# The LexA repressor DNA-binding domain and a nanobody

Target, LexA repressor DNA-binding domain-containing protein: MGKNNREKNPFTRLQGQYLAYIAMYTKLHRRPPAEADLQKFFGVTPPSVHDMILTLEKRGLISRTPGRARAIEVLVPQDQLPALD

Starting nanobody (VHH), numbered sequentially along the chain: QVQLVESGGGLVQAGGSLRLSCAASGSVSRIFVYGWYRQAPGKERELVAAILRLSSLTYYADSVKGRFTISRDNAKNTVYLQMNSLKPEDTAVYYCAAFDYNSNDPYWGQGTQVTVSS

Predicted structure:
Amino acid sequence: MGKNNREKNPFTRLQGQYLAYIAMYTKLHRRPPAEADLQKFFGVTPPSVHDMILTLEKRGLISRTPGRARAIEVLVPQDQLPALD
Amino acid sequence: QVQLVESGGGLVQAGGSLRLSCAASGSVSRIFVYGWYRQAPGKERELVAAILRLSSLTYYADSVKGRFTISRDNAKNTVYLQMNSLKPEDTAVYYCAAFDYNSNDPYWGQGTQVTVSS
């Protein structure tokens, strides 16, 4: 059973930017980004990226395989993602 | 539907420069990111650079960082690839691609040949 429609999978502005970037990266490269790709794109530290990824997973916005690079899947439908800034 | 037309390819000596252009027409408002890809003979098409339509955010493949610059002029619906310090390894057909939000397949241009001689 997927998430209840009532939740509407809400996310903050910054969370939306991560989701949109992961989705775009995956289309361009035909594979998910590594956390290092996110560090470079957003200009933030490794712990900041990792904390965000854990937050997105906790909120059910992505799935991931712990300990594996490039194992992120965005769970929000593309038409619900914001435009990248 | 979106049409893409590349231009600016040609023959250039190693160390030289070229500027590629990609003119987009049709339903361009649906495009969220443009990409330049290249395909050398016997190799698979690879992403070279990308730029968002509505921001200055860019991506570059490691092999071209510091030598290539992607840019756009939304008033002309045109994307550019400035290629400096060209190497024989950059020899390929270069393709412009445009992605909309709803399709996994981009729109492709016809390609423009870039040949870098030593």

All structures and outcomes here are computed, not measured, so experiments might show different effects on binding.

## Around Lys27 and Gln78

Trial 1 makes two replacements in the starting design, which is the first current lead: phenylalanine 32 to tryptophan in CDR1 and phenylalanine 99 to glutamine in CDR3. Phe32 packs against target Met24 and Lys27, and Phe99 against Lys27 and Leu28. Predicted affinity decreases sharply, and the lead stands. The model no longer settles on a trustworthy complex, so there are no new contacts to read. Polar glutamine is probably a poor substitute for an aromatic ring beside Leu28, but the pair is not separated.

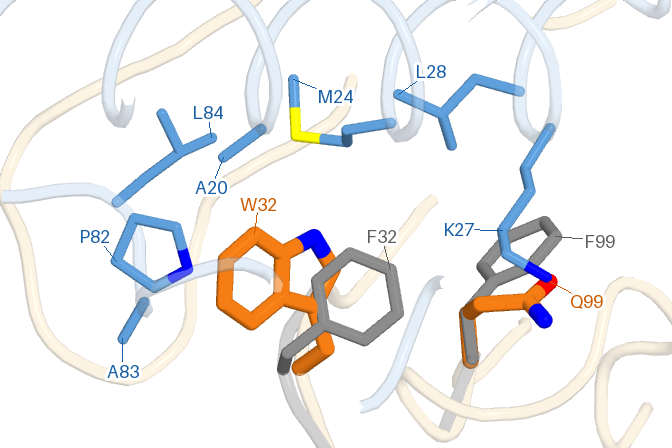
Phenylalanine 32 to tryptophan and phenylalanine 99 to glutamine, laid onto the earlier pose near target Met24, Lys27 and Leu28; old side chains are gray, new ones orange and target residues blue. These views use one predicted model apiece and draw its polar contacts as dashes; the discussion ignores those that don't recur across predictions.

Trial 2 takes leucine 52 to methionine in CDR2 and serine 103 to lysine in CDR3. Leu52 packs on target Leu84, while Ser103 hydrogen-bonds to Lys27 through its backbone. Computed binding stays about level, so the lead is kept. Met52 touches Met24 as well as Leu84, and Lys103 retains the backbone bond. Both positions keep the type of contact they had, which fits the flat result.

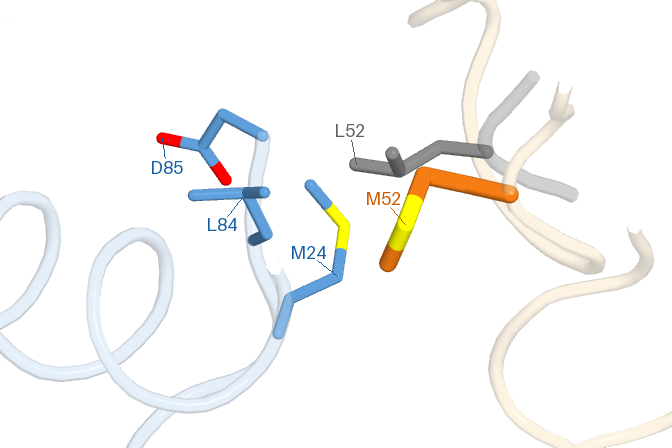
Leucine 52 to methionine, with target Met24, Leu84 and Asp85.

Trial 3 exchanges two tyrosines for serine: tyrosine 59 in CDR2, which packs on target His29, and tyrosine 101 in CDR3, which packs on Gln78. The variant scores about the same as the current lead, which is unchanged. Ser59 has no lasting contact with the target, and Ser101 only grazes Gln78. In this design, the two tyrosine contacts seem to add little to the prediction.

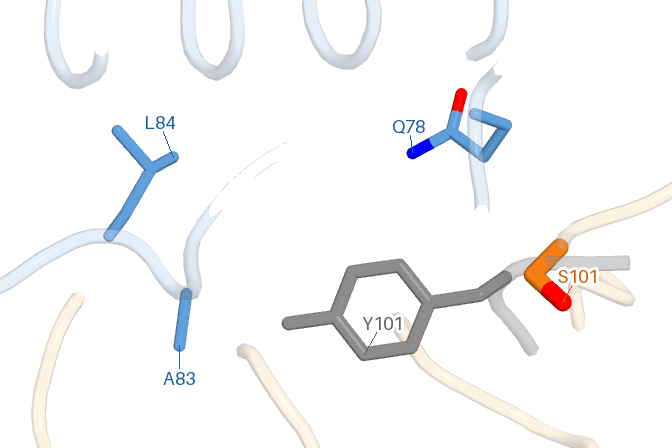
Tyrosine 101 to serine, with target Gln78, Ala83 and Leu84.

Trial 4 pairs phenylalanine 32 to leucine with asparagine 104 to tryptophan in CDR3. Phe32 rests on target Met24 and Lys27; Asn104 hydrogen-bonds to Lys27. This version is predicted to bind more weakly, and the lead remains. Its pose is too uncertain to assign contacts. Tryptophan is far bulkier than asparagine and may not fit at 104, though leucine 32 could share the blame.

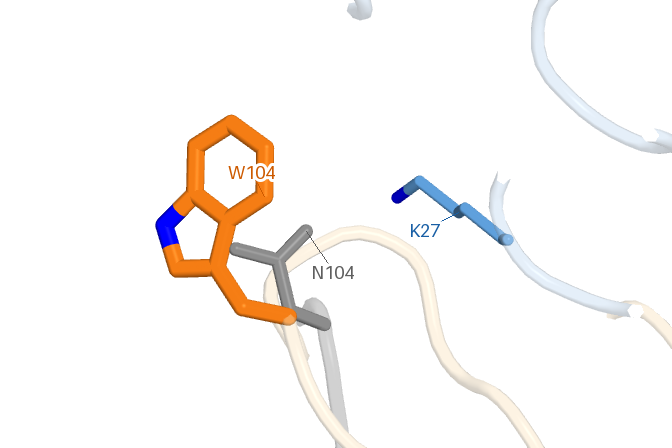
Asparagine 104 to tryptophan, with target Lys27.

Trial 5 changes phenylalanine 32 to glutamate and tyrosine 101 to valine. The old residues pack on target Met24 and Lys27, and on Gln78, respectively. By the score the variant neither gains nor loses appreciably, and it is not carried forward. Glu32 forms a salt bridge with Lys27, and Val101 makes backbone hydrogen bonds to Lys27 and Gln78, while Ser103 loses its own to Lys27. The attraction between opposite charges may offset the lost packing at 32.

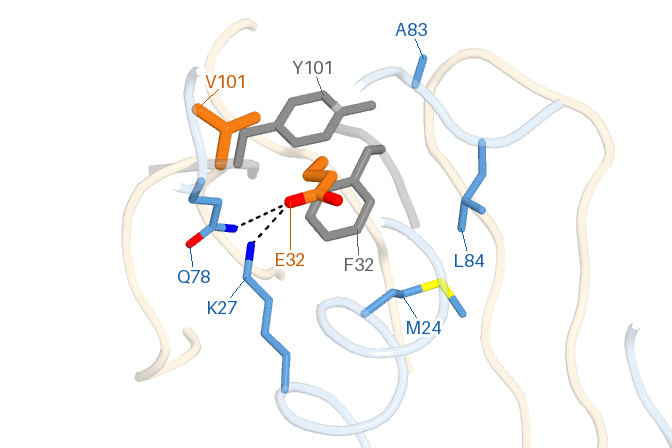
Phenylalanine 32 to glutamate and tyrosine 101 to valine, with target Met24, Lys27 and Gln78.

## From Leu28 to the tip of CDR3

Trial 6 replaces two small CDR2 residues: alanine 50 to phenylalanine and serine 55 to threonine. Ala50 packs on target Leu28, and Ser55 makes only marginal contact with Leu84. The result is far inferior by the score, and the lead holds. No reliable arrangement emerges from the model. Phenylalanine is much larger than alanine, so crowding near Leu28 is a plausible cause, with threonine 55 a less obvious one.

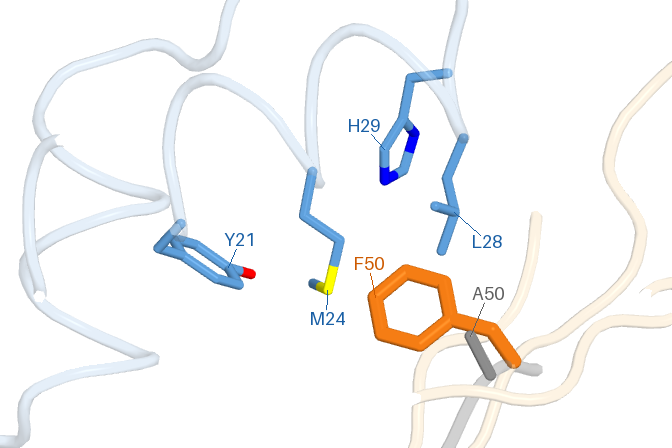
Alanine 50 to phenylalanine, with target Tyr21, Met24, Leu28 and His29.

Trial 7 alters neighbors in CDR3: aspartate 100 to tyrosine and tyrosine 101 to serine. Asp100 has slight contact with target Lys27, and Tyr101 packs on Gln78. The pair comes out ahead in the prediction and becomes the current lead. Tyr100 and Ser101 both make backbone hydrogen bonds to Lys27, and Ser101 still packs on Gln78. Elsewhere, Phe32 gains Ala23 and Leu57 gains Ala20 and Tyr21, while Val33 leaves Leu28. Serine 101 brought no gain in Trial 3, alongside another replacement, which hints at tyrosine 100 without proving its role.

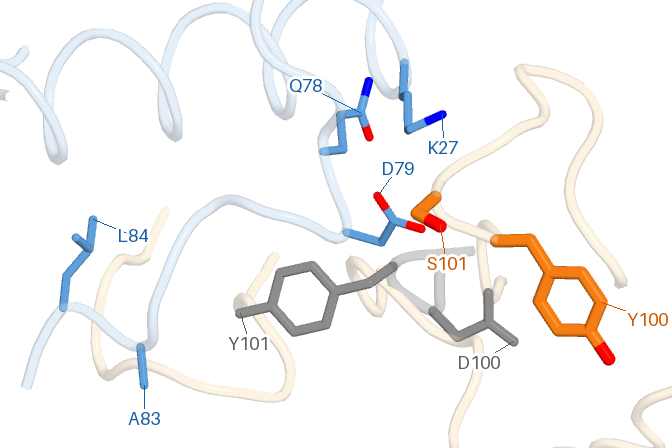
Aspartate 100 to tyrosine and tyrosine 101 to serine, with target Lys27, Gln78 and Asp79.

## The CDR2 loop

Trial 8 combines leucine 54 to phenylalanine with leucine 57 to glycine. Leu54 has no stable target contact; Leu57 packs on target Ala20, Tyr21, Met24 and Phe41. Computed binding goes down steeply, so the lead from Trial 7 stays. The complex cannot be placed with confidence. Glycine has no side chain to fill the nonpolar site Leu57 occupied, a likely contributor, although phenylalanine 54 changes at the same time.

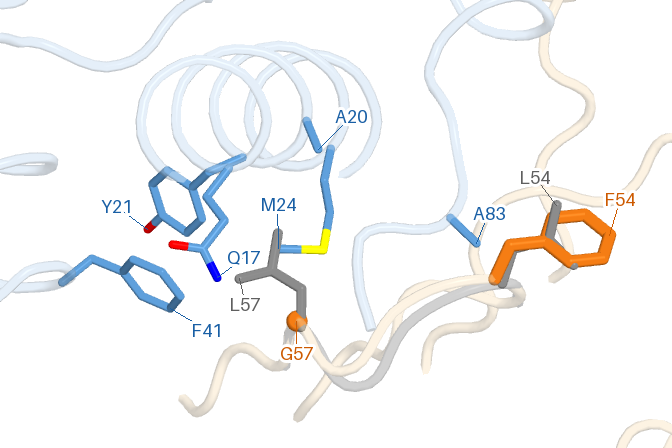
Leucine 54 to phenylalanine and leucine 57 to glycine, laid onto the earlier pose near target Ala20, Tyr21, Met24 and Phe41.

Trial 9 tests leucine 52 to valine with serine 103 to glutamine. In the current lead, Leu52 packs on target Met24 and Ser103 makes its backbone bond to Lys27. The new pair comes out behind in the prediction and is dropped. Yet Val52 still packs on Met24, and Gln103 keeps the backbone bond. The changes lie elsewhere: Ser55 gains Ala83, Leu57 loses Ala20, and Tyr59 loses Tyr21 and a hydrogen bond to His29. Those losses may matter; the replaced positions themselves do not explain the drop.

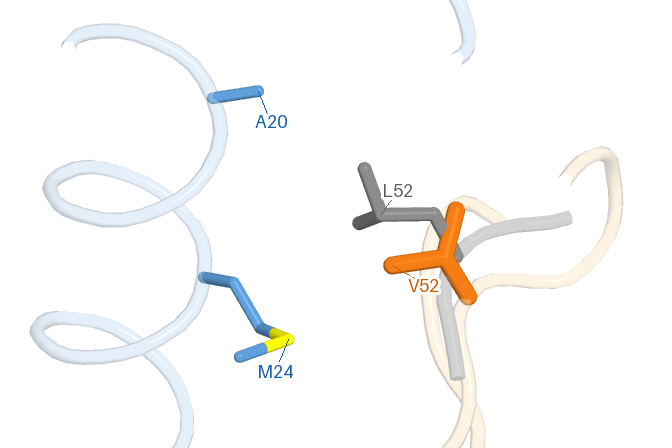
Leucine 52 to valine, with target Ala20 and Met24.

Trial 10 substitutes serine 55 to lysine and leucine 57 to valine. Ser55 packs on target Asp85, and Leu57 on Ala20, Tyr21, Met24 and Phe41. Predicted affinity is essentially unchanged, and the lead is retained. The whole pose shifts, however. Lys55 brushes Phe41, and Val57 packs on Lys40. Phe32 moves from Ala23 and Lys27 to Phe41 and Leu84, Val33 loses Met24, and the binder's Glu44 forms a salt bridge with target Arg30. New contacts may balance lost ones, so this says little about either side chain alone.

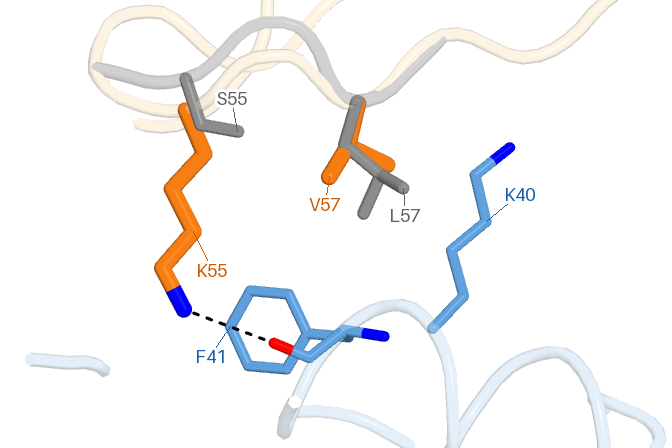
Leucine 57 to valine and serine 55 to lysine, with the old binder laid onto the new pose near target Lys40 and Phe41.

Trial 11 puts tyrosine in place of leucine 54 and threonine in place of serine 56. Leu54 has no stable contact, whereas Ser56 hydrogen-bonds to target Asp85 through both backbone and side chain. The variant is predicted to bind more weakly, leaving the lead in place. Tyr54 just reaches Ala83, and Thr56 has no steady contact. Val33 gains Leu28, but Leu57 loses Ala20 and Tyr59 loses Tyr21. Losing the Asp85 bonds may contribute, though threonine also carries a hydroxyl, so its chemistry alone does not explain their absence.

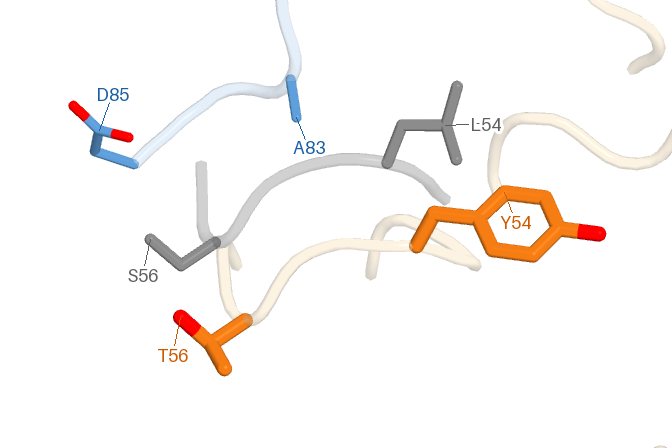
Leucine 54 to tyrosine and serine 56 to threonine, with target Ala83 and Asp85.

Trial 12 joins alanine 50 to glutamine with tyrosine 59 to serine. Ala50 packs on target Leu28; Tyr59 packs on Tyr21 and His29 and hydrogen-bonds to His29. Predicted affinity falls heavily, and the lead is untouched. Again, no dependable pose is available. Serine 59 was tolerated in the starting design, so suspicion leans toward glutamine 50, which is larger than alanine and polar beside Leu28.

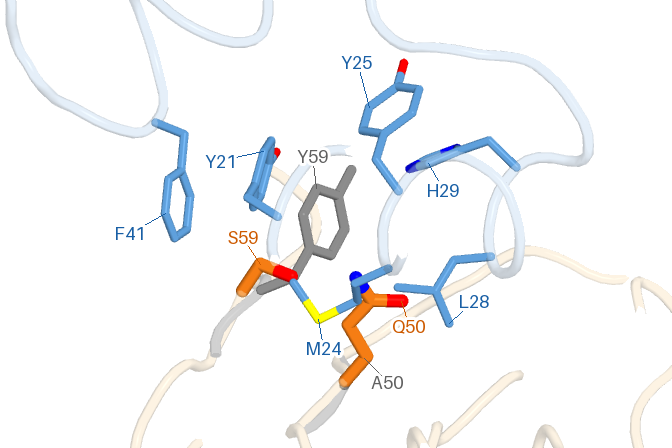
Alanine 50 to glutamine and tyrosine 59 to serine, laid onto the earlier pose near target Tyr21, Leu28 and His29.

## CDR1, CDR2 and CDR3 across the site

Trial 13 turns phenylalanine 32 to tyrosine and serine 101 to lysine. Phe32 packs on target Ala23, Met24, Lys27 and Gln78; Ser101 packs on Gln78 and makes a backbone hydrogen bond to Lys27. The variant is predicted to bind more tightly and becomes the current lead. Tyr32 packs on Lys27 alone. Lys101 keeps the backbone bond, packs on Asp79, and hydrogen-bonds through its side chain to the backbone of Leu81. Val33 trades Met24 for Leu28, Leu57 trades Ala20 and Tyr21 for Leu84, and Asn104 now packs on Lys27. Lysine's positive charge suits Asp79, making it the likelier source of the gain, but the two are not tested apart.

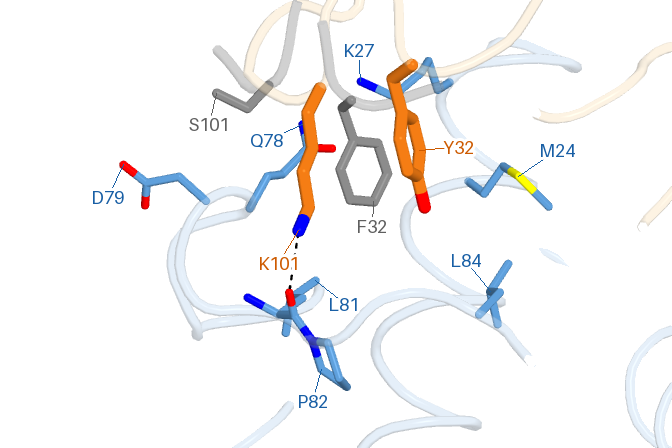
Phenylalanine 32 to tyrosine and serine 101 to lysine, with target Met24, Lys27, Gln78, Asp79 and Leu81.

Trial 14 introduces tyrosine 32 to arginine and leucine 57 to valine. Tyr32 packs on target Lys27, and Leu57 on Phe41 and Leu84. The variant is inferior by a wide margin in the score, and the lead from Trial 13 continues. The model offers no firm pose. Arginine would bring positive charge toward Lys27, a probable source of repulsion, but the smaller valine may also contribute.

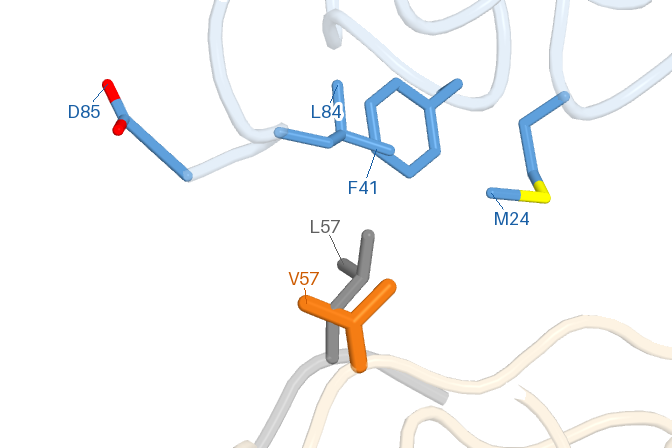
Leucine 57 to valine, with target Met24, Phe41, Leu84 and Asp85.

Trial 15 swaps leucine 52 to threonine and leucine 57 to phenylalanine. Leu52 packs on target Met24; Leu57 packs on Phe41 and Leu84. Computed binding goes up, and both replacements enter the current lead. Thr52 hardly meets Met24, whereas Phe57 packs on Tyr21, Met24, Phe41 and Leu84, and Val33 regains Met24. The larger aromatic side chain at 57 probably accounts for more of the gain than threonine, though they arrive together.

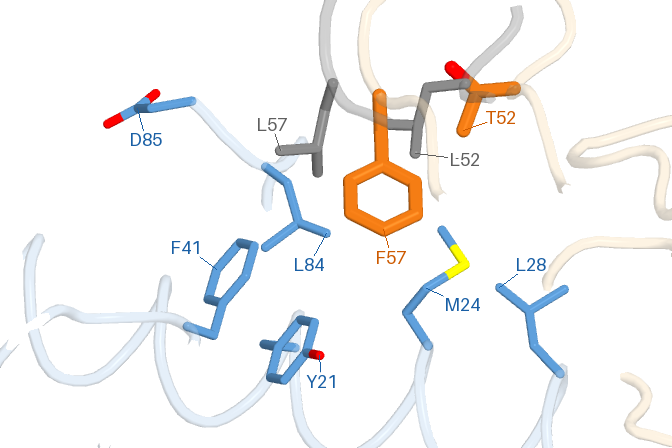
Leucine 52 to threonine and leucine 57 to phenylalanine, with target Tyr21, Met24, Phe41 and Leu84.

Trial 16 converts lysine 101 to tyrosine and serine 103 to aspartate. Lys101 packs on target Gln78 and Asp79, with a backbone hydrogen bond to Lys27 and a side-chain one to the backbone of Leu81. Ser103 bonds to Lys27 through its backbone. The result is inferior by the score and is not adopted. Tyr101 keeps only Asp79, while Asp103 preserves its backbone bond. Tyr32 gains Gln78, Asn102 hydrogen-bonds to the backbone of Gln78, and the binder's Asp105 pairs with target Arg30, but Asn104 loses its bond to Gln78. Losing lysine's charge and hydrogen bonds probably outweighs these gains.

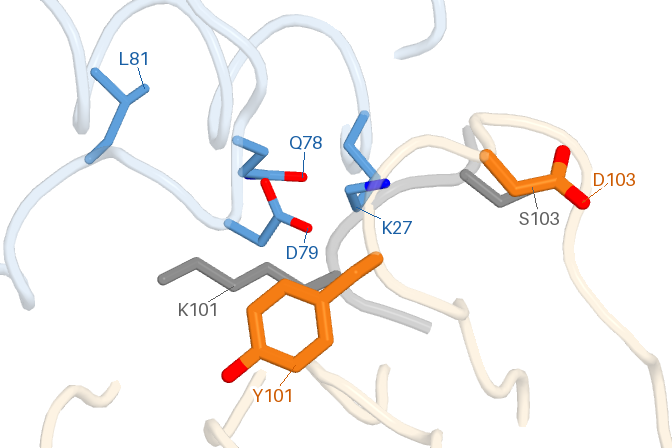
Lysine 101 to tyrosine and serine 103 to aspartate, with target Lys27, Gln78, Asp79 and Leu81.

The overall best is therefore the lead from Trial 15, predicted to bind far more tightly than the starting design. It carries Tyr32, Thr52, Phe57, Tyr100 and Lys101.

Final nanobody: QVQLVESGGGLVQAGGSLRLSCAASGSVSRIYVYGWYRQAPGKERELVAAITRLSSFTYYADSVKGRFTISRDNAKNTVYLQMNSLKPEDTAVYYCAAFYKNSNDPYWGQGTQVTVSS

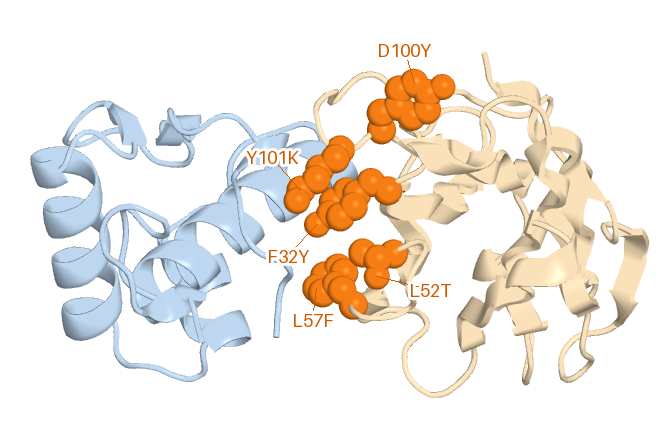
The whole final complex, with the target pale blue, the binder pale orange and side chains that differ from the start shown as orange spheres.

## What this target wants from a binder

The predictions favor a nonpolar, preferably aromatic side chain at 57, facing target Tyr21, Met24, Phe41 and Leu84. Phenylalanine appears in a winning pair; glycine appears in a failed one, and valine gives mixed results. At 50, against Leu28, they favor keeping alanine: both larger replacements coincide with steep losses, each with a partner. Phe99, beside Lys27 and Leu28, is also best kept, on the evidence of one paired trial.

Lys27 is met by side chains and backbone alike. At 32, tyrosine or phenylalanine serves well and glutamate is tolerated, while arginine is best avoided. Lysine is favored at 101, where it reaches Asp79 and Leu81. Tyr100 and Ser103 contribute backbone hydrogen bonds to Lys27, but keeping such a bond does not by itself protect a design. Asn104 is worth retaining for its polar contact, with tryptophan there a risk.

Position 52 looks more permissive, and neither 52 nor 59 yields a firm rule. Most replacements came in pairs, so these preferences are leads for single-residue tests, not settled causes.